Designing a minibinder against the HrpA C-terminal domain

This site posed a mixed chemical problem: a binder had to cover aromatic and aliphatic side chains while accommodating the charges and exposed backbone of a neighbouring loop. The target was an RNA helicase HrpA C-terminal domain-containing protein from Betaproteobacteria. All structures and outcomes here were computed, and none was measured.

Target sequence: MSEYTGLQKRLAGLKAYPDVLADLQGQLAGLLPKDFLVCFSWEQLAQFPRYLKAASVRLDKLRNNPARDAQLMAEWKSLANAWEREALNKRRAGVRDEQVESFRWLLEELRVGLYAQELKTPMPVSVKRLQKIWESRPR

Starting 69-residue binder: MSEKTEAIFLWFEVRAELAKAEGYSKEEIDRIEARLERFVEAALDNGEDREEVEEAASKVRKLIREARQ

The binder's first helix supplied most of the interface. Its Trp11 lay against target Leu45 and Phe48 and hydrogen-bonded to the backbone of target Leu31, while its Ile8, Phe12 and second-helix Phe39 gathered around target Trp42. Each round edited the baseline, meaning the best design so far.

In round 1, the model predicted greatly impaired binding for V14L+R35Y+F39I. Binder Leu14 traded target Leu32 for Met1, and binder Leu10 lost target Phe48 and Pro49. The salt bridge from binder Lys4 to target Glu43 also broke. New loop contacts from binder Tyr35 apparently could not compensate.

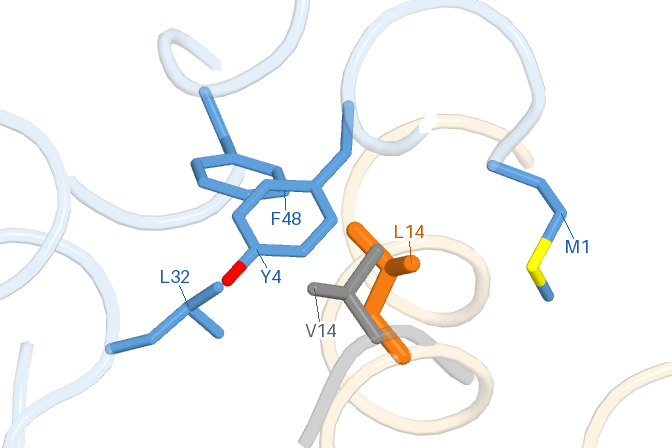
V14L is shown with target Tyr4, Leu32 and Phe48, the old side chain gray, the new orange and the target blue. Throughout, dashed lines are the polar contacts of just the one model drawn; only those that persist from model to model count as bonds in the text.

In round 2, F12L+R35F was predicted to be roughly binding-neutral and was not kept. Binder position 12 gave up target Trp42, while the new Phe35 settled against target Trp42 and Leu45. One ring may have made up for the other.

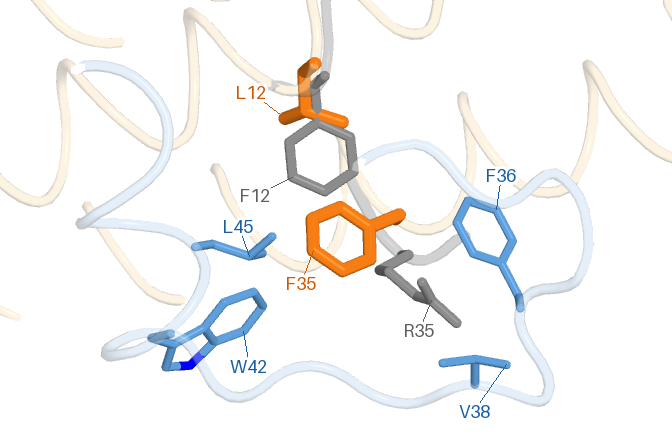
F12L+R35F is shown with target Trp42 and Leu45.

In round 3, the L10N+E13D+R35L+F39G variant engaged the modelled target far less strongly than the baseline did. Polar binder Asn10 only grazed target Phe48 and Pro49, and binder Gly39 had no side chain to cover target Trp42. Lost hydrophobic packing was a likely cause.

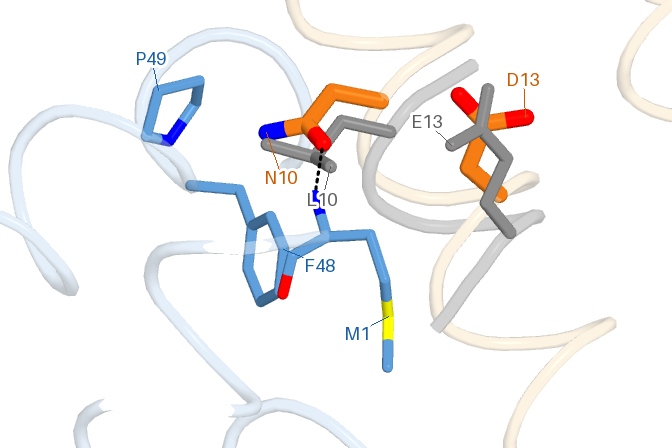
L10N+E13D is shown with target Met1, Phe48 and Pro49.

In round 4, the W11I+R35L variant showed much poorer predicted binding. Binder Ile11 still reached target Phe48, but its side chain had no hydrogen-bond donor for the target's Leu31 backbone. The binder shifted, and its Leu10 and Val14 lost packing, suggesting that the tryptophan had helped position the helix.

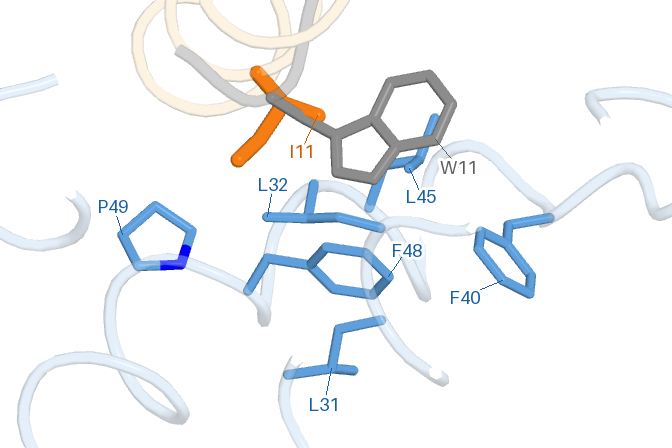
W11I is shown with target Leu31, Leu45 and Phe48.

In round 5, the L10F+W11Y variant was predicted to be the stronger binder and became the baseline. Binder Tyr11, which like tryptophan combines a ring with a donor, kept the bond to target Leu31 and added target Leu32 and Phe36. The larger binder Phe10 extended to target Leu52.

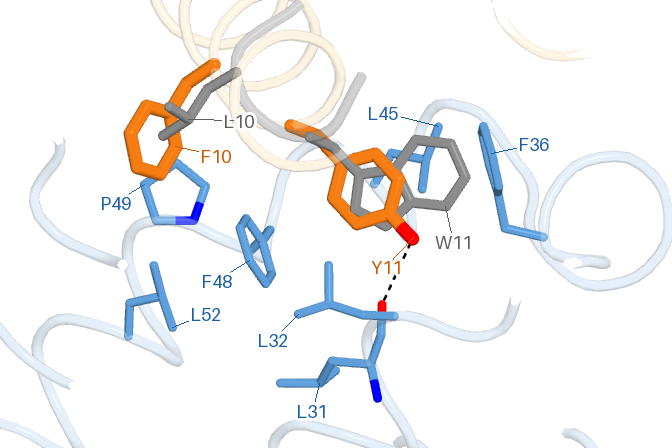
L10F+W11Y is shown with target Leu31, Phe36, Phe48 and Leu52.

For round 6, F10L+V14I+R35K+F39W, the model indicated impaired binding. Binder Leu10 held only target Pro49, and binder Lys35 kept the backbone bond to target Leu37 but lost that to Phe40. Arginine's branched tip may bridge such sites better. The bulkier binder Ile14 and Trp39 found no new partners.

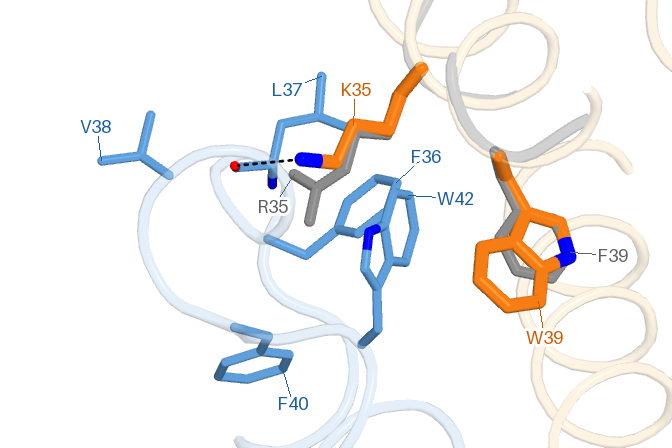
R35K+F39W is shown with target Leu37, Phe40 and Trp42.

In round 7, I8L+F10A+Y11H+L18A was a large predicted loss for binding. Binder His11 lost the bond to target Leu31, and the two alanines shed packing against target Phe48, Leu52 and Leu32. Binder Leu8 kept its partners, so the smaller side chains seemed the likelier cause.

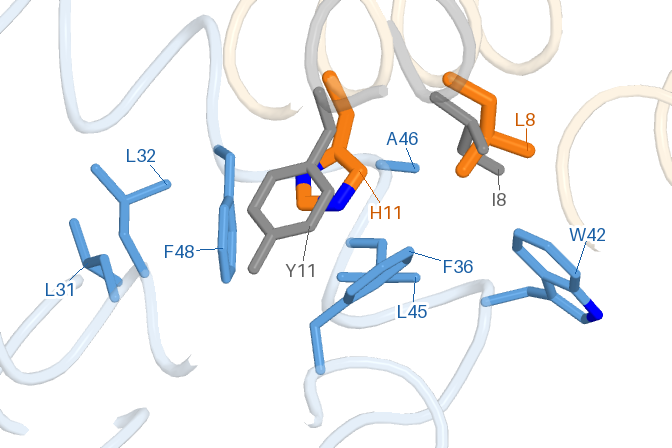
I8L+Y11H is shown with target Leu31, Trp42 and Leu45.

In round 8, the Y11T+R15E+E17A+E28N variant engaged the target more strongly in the model and became the baseline. Binder Thr11 lost the bond to target Leu31, binder Asn28 lost the salt bridge to target Lys34, and binder Ala17 swapped a bond to target Ser2 for contact with Met1. However, binder Glu15 hydrogen-bonded to the target backbone at Asp35, Phe36 and Leu37. A carboxylate suits backbone NH groups, which perhaps outweighed these losses and the like charge of Asp35.

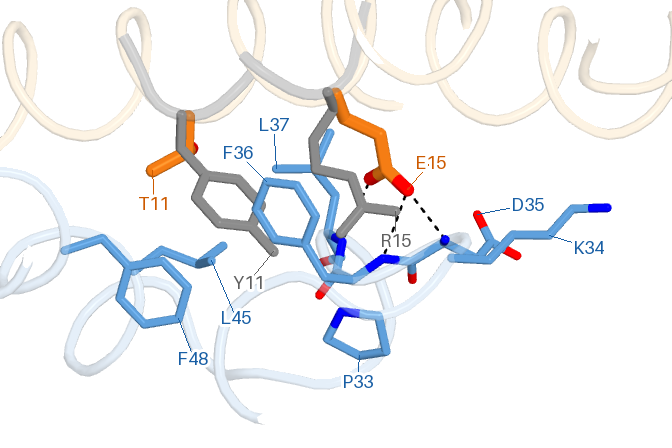
Y11T+R15E is shown with target Asp35, Phe36, Leu37 and Leu45.

Against this baseline, round 9's F12L+E13F+R31E+R35M variant was predicted to be much the weaker binder, and it could not be placed reliably. Binder Arg31 had paired with target Asp35 and binder Arg35 with the target's Leu37 backbone, so replacing both plausibly released the loop.

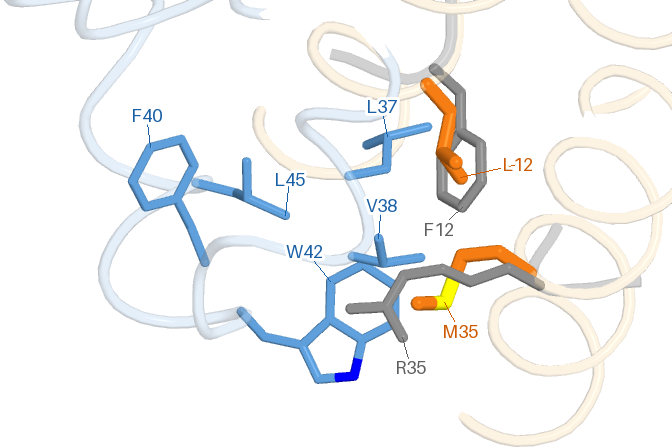
F12L+R35M is laid onto the baseline's pose beside target Leu37 and Trp42.

For round 10, I8V+T11Y, the model gave severely impaired binding and no dependable structure. Tyrosine had served well at binder position 11 earlier, but its ring may have conflicted with the loop arrangement around binder Glu15. The shortened binder position 8 could also have contributed.

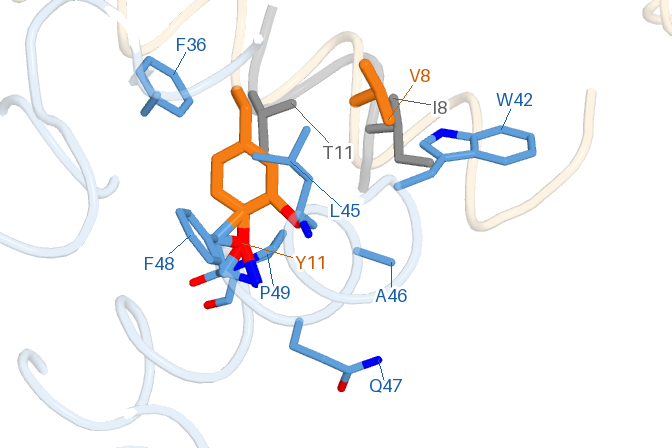
I8V+T11Y is shown with target Phe36, Trp42 and Phe48.

In round 11, A7G+N46D was about binding-neutral in the prediction, and the baseline stayed. Binder Gly7 barely reached target Ala46 and Pro49, but binder Ile8 and Ile32 gained packing, possibly in compensation. Binder position 46 had no lasting target contact either way.

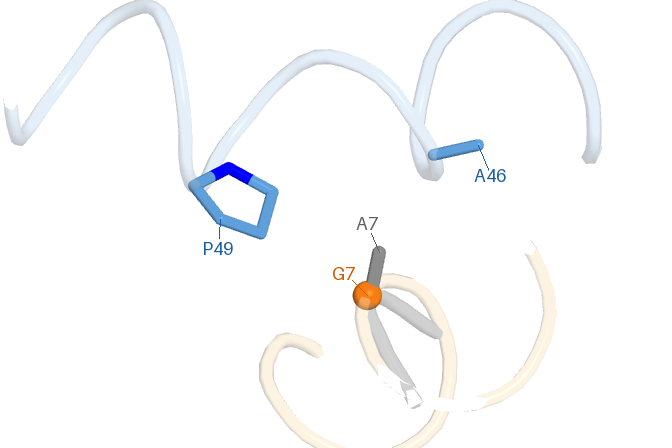
A7G is shown with target Ala46 and Pro49.

In round 12, the K4L+I8Q+E13K+Y24L variant was computed to engage the target far less strongly, and its placement was uncertain. The edits removed the groups that had bonded to target Glu43 and the Asp35 backbone, and put a polar amide where binder Ile8 had covered target Trp42. Any of these might have mattered.

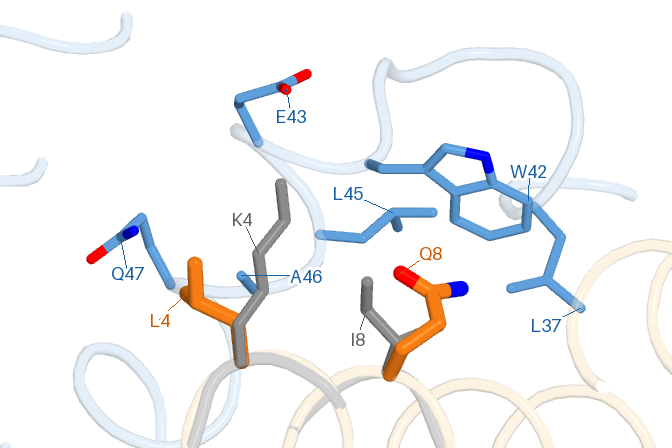
K4L+I8Q is laid onto the baseline's pose beside target Trp42, Glu43 and Ala46.

In round 13, the K4L+I8V variant showed far poorer predicted binding. Binder Val8 still met target Trp42 and Ala46, whereas binder Leu4 touched Ala46 but could not pair with target Glu43. This pointed to the salt bridge, although neither edit was tried alone.

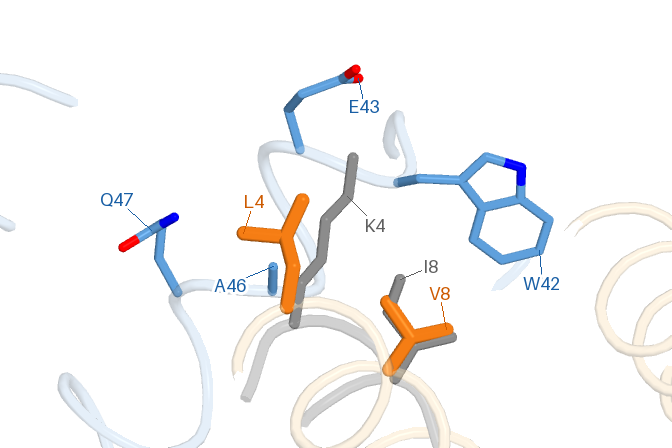
K4L+I8V is shown with target Trp42, Glu43 and Ala46.

In round 14, the T11F+E15N variant was expected to be much the weaker binder, with no trustworthy pose. A neutral amide at binder position 15 probably held the target loop less well than the carboxylate, while binder Phe11 added bulk without a side-chain donor.

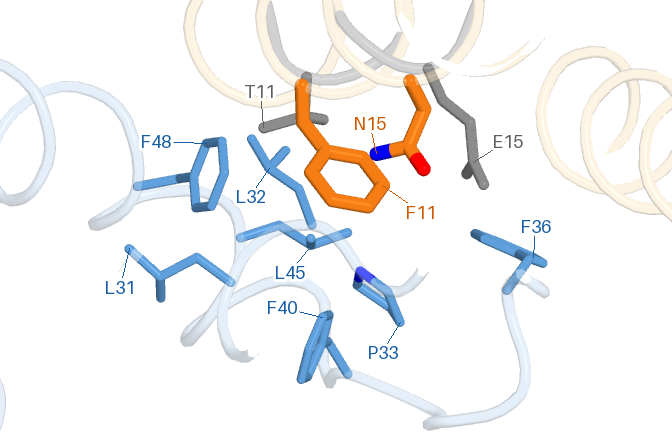
T11F+E15N is shown with target Leu31, Phe36 and Phe48.

For round 15, F10R+V14Y+A17V+R35M, the model returned sharply impaired binding. Binder Arg10 retained only target Pro49, and binder Met35 lost the bond to target Leu37. Binder Tyr14, perhaps too large for valine's place, left target Tyr4, Leu32 and Phe36 for Ser2, Pro49 and Leu52.

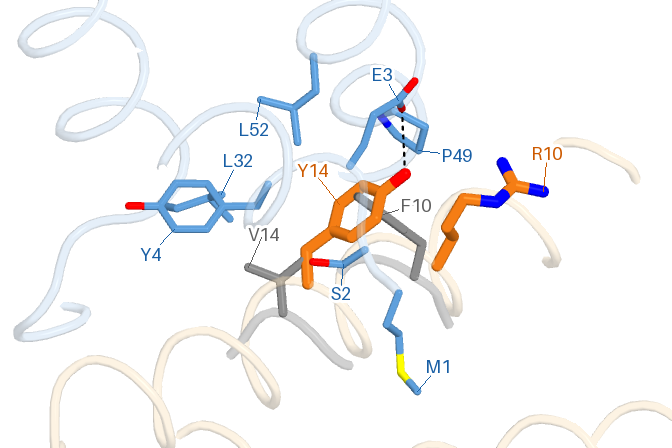
F10R+V14Y is shown with target Tyr4, Leu32, Pro49 and Leu52.

In round 16, K4W+F10Y+E15K+I32K was a heavy predicted loss for binding. No reliable pose emerged to explain it, but binder Trp4 could not form the salt bridge to target Glu43, nor could binder Lys15 accept hydrogen bonds as glutamate's side chain could.

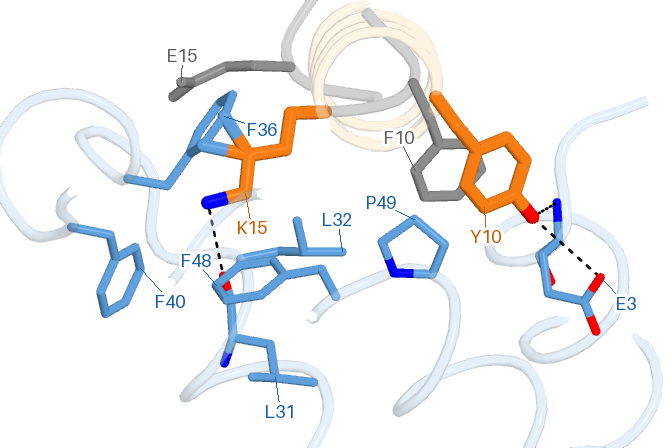
F10Y+E15K is shown with target Leu32, Phe36, Phe48 and Pro49.

In round 17, the T11Y+E15Y+A42R+A43I variant engaged the modelled target less strongly than the baseline did. Binder Tyr11 bonded to the backbone of target Leu31, and binder Tyr15 to that of Pro33. Binder Arg42 and Ile43 reached target Trp42, apparently without offsetting the loss of glutamate's loop bonds and the salt bridge to target Glu43.

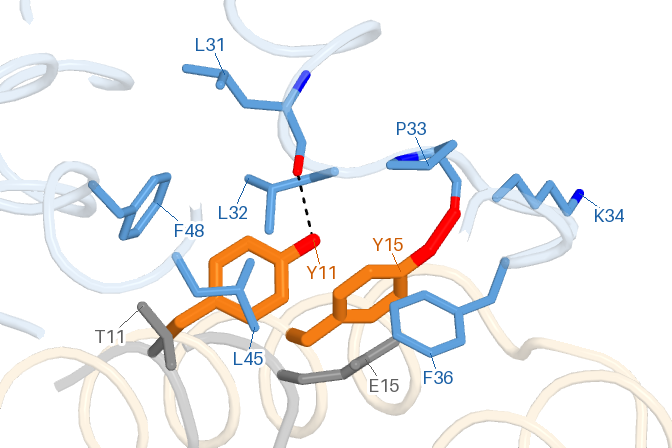
T11Y+E15Y is shown with target Leu31, Pro33 and Phe48.

In round 18, the E15Y+L18N+N28A variant showed better predicted binding and was kept. With the small Thr11 beside it, binder Tyr15 took over the backbone bond to target Leu31 and nestled against target Leu32, Phe36 and Phe48. Binder Asn18 bonded to target Tyr4, binder Thr11 bonded to the target's Leu45 backbone, and binder Ala28 touched target Asp35. No single edit could be given the credit.

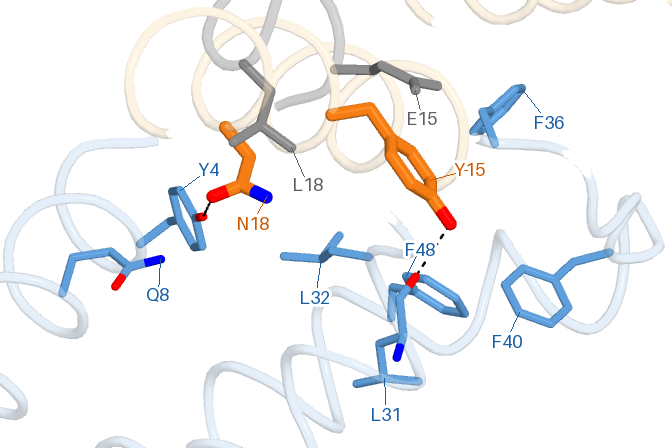
E15Y+L18N is shown with target Tyr4, Leu31, Leu32 and Phe36.

The best design combined rounds 5, 8 and 18, amounting to L10F+W11T+R15Y+E17A+L18N+E28A, and was predicted to bind far better than the start, with a confidently modelled interface.

Final sequence: MSEKTEAIFFTFEVYAANAKAEGYSKEAIDRIEARLERFVEAALDNGEDREEVEEAASKVRKLIREARQ

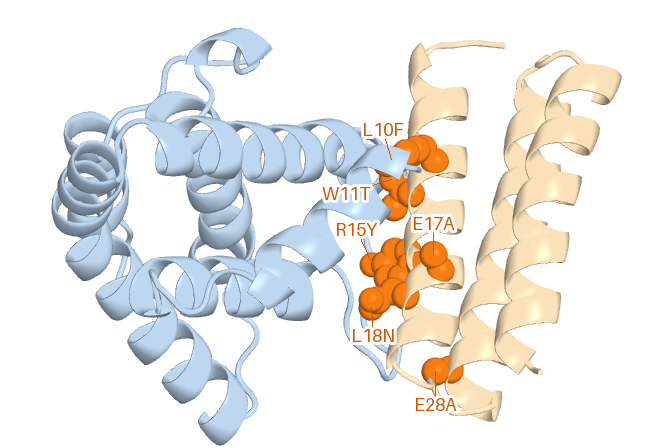
The whole final complex is shown with the target pale blue, the binder pale orange and the changed side chains as orange spheres.

The predictions favored a largely hydrophobic first-helix face, with binder Ala7, Ile8, Phe10 and Val14 covering the target helix from Trp42 to Leu52, and binder Phe12 and Phe39 adding to the cover on Trp42. They favored an aromatic donor for the target's Leu31 backbone, best supplied by binder Tyr15 with a small threonine at 11. Around this core, the preferred design placed binder Lys4 at target Glu43, Asn18 at target Tyr4, and Arg31 and Arg35 along the target loop's backbone. Although the edits came in groups, the predictions argued against removing the charge at binder position 4, making position 10 small or polar, enlarging position 14, or restoring a ring at 11 once threonine was in place.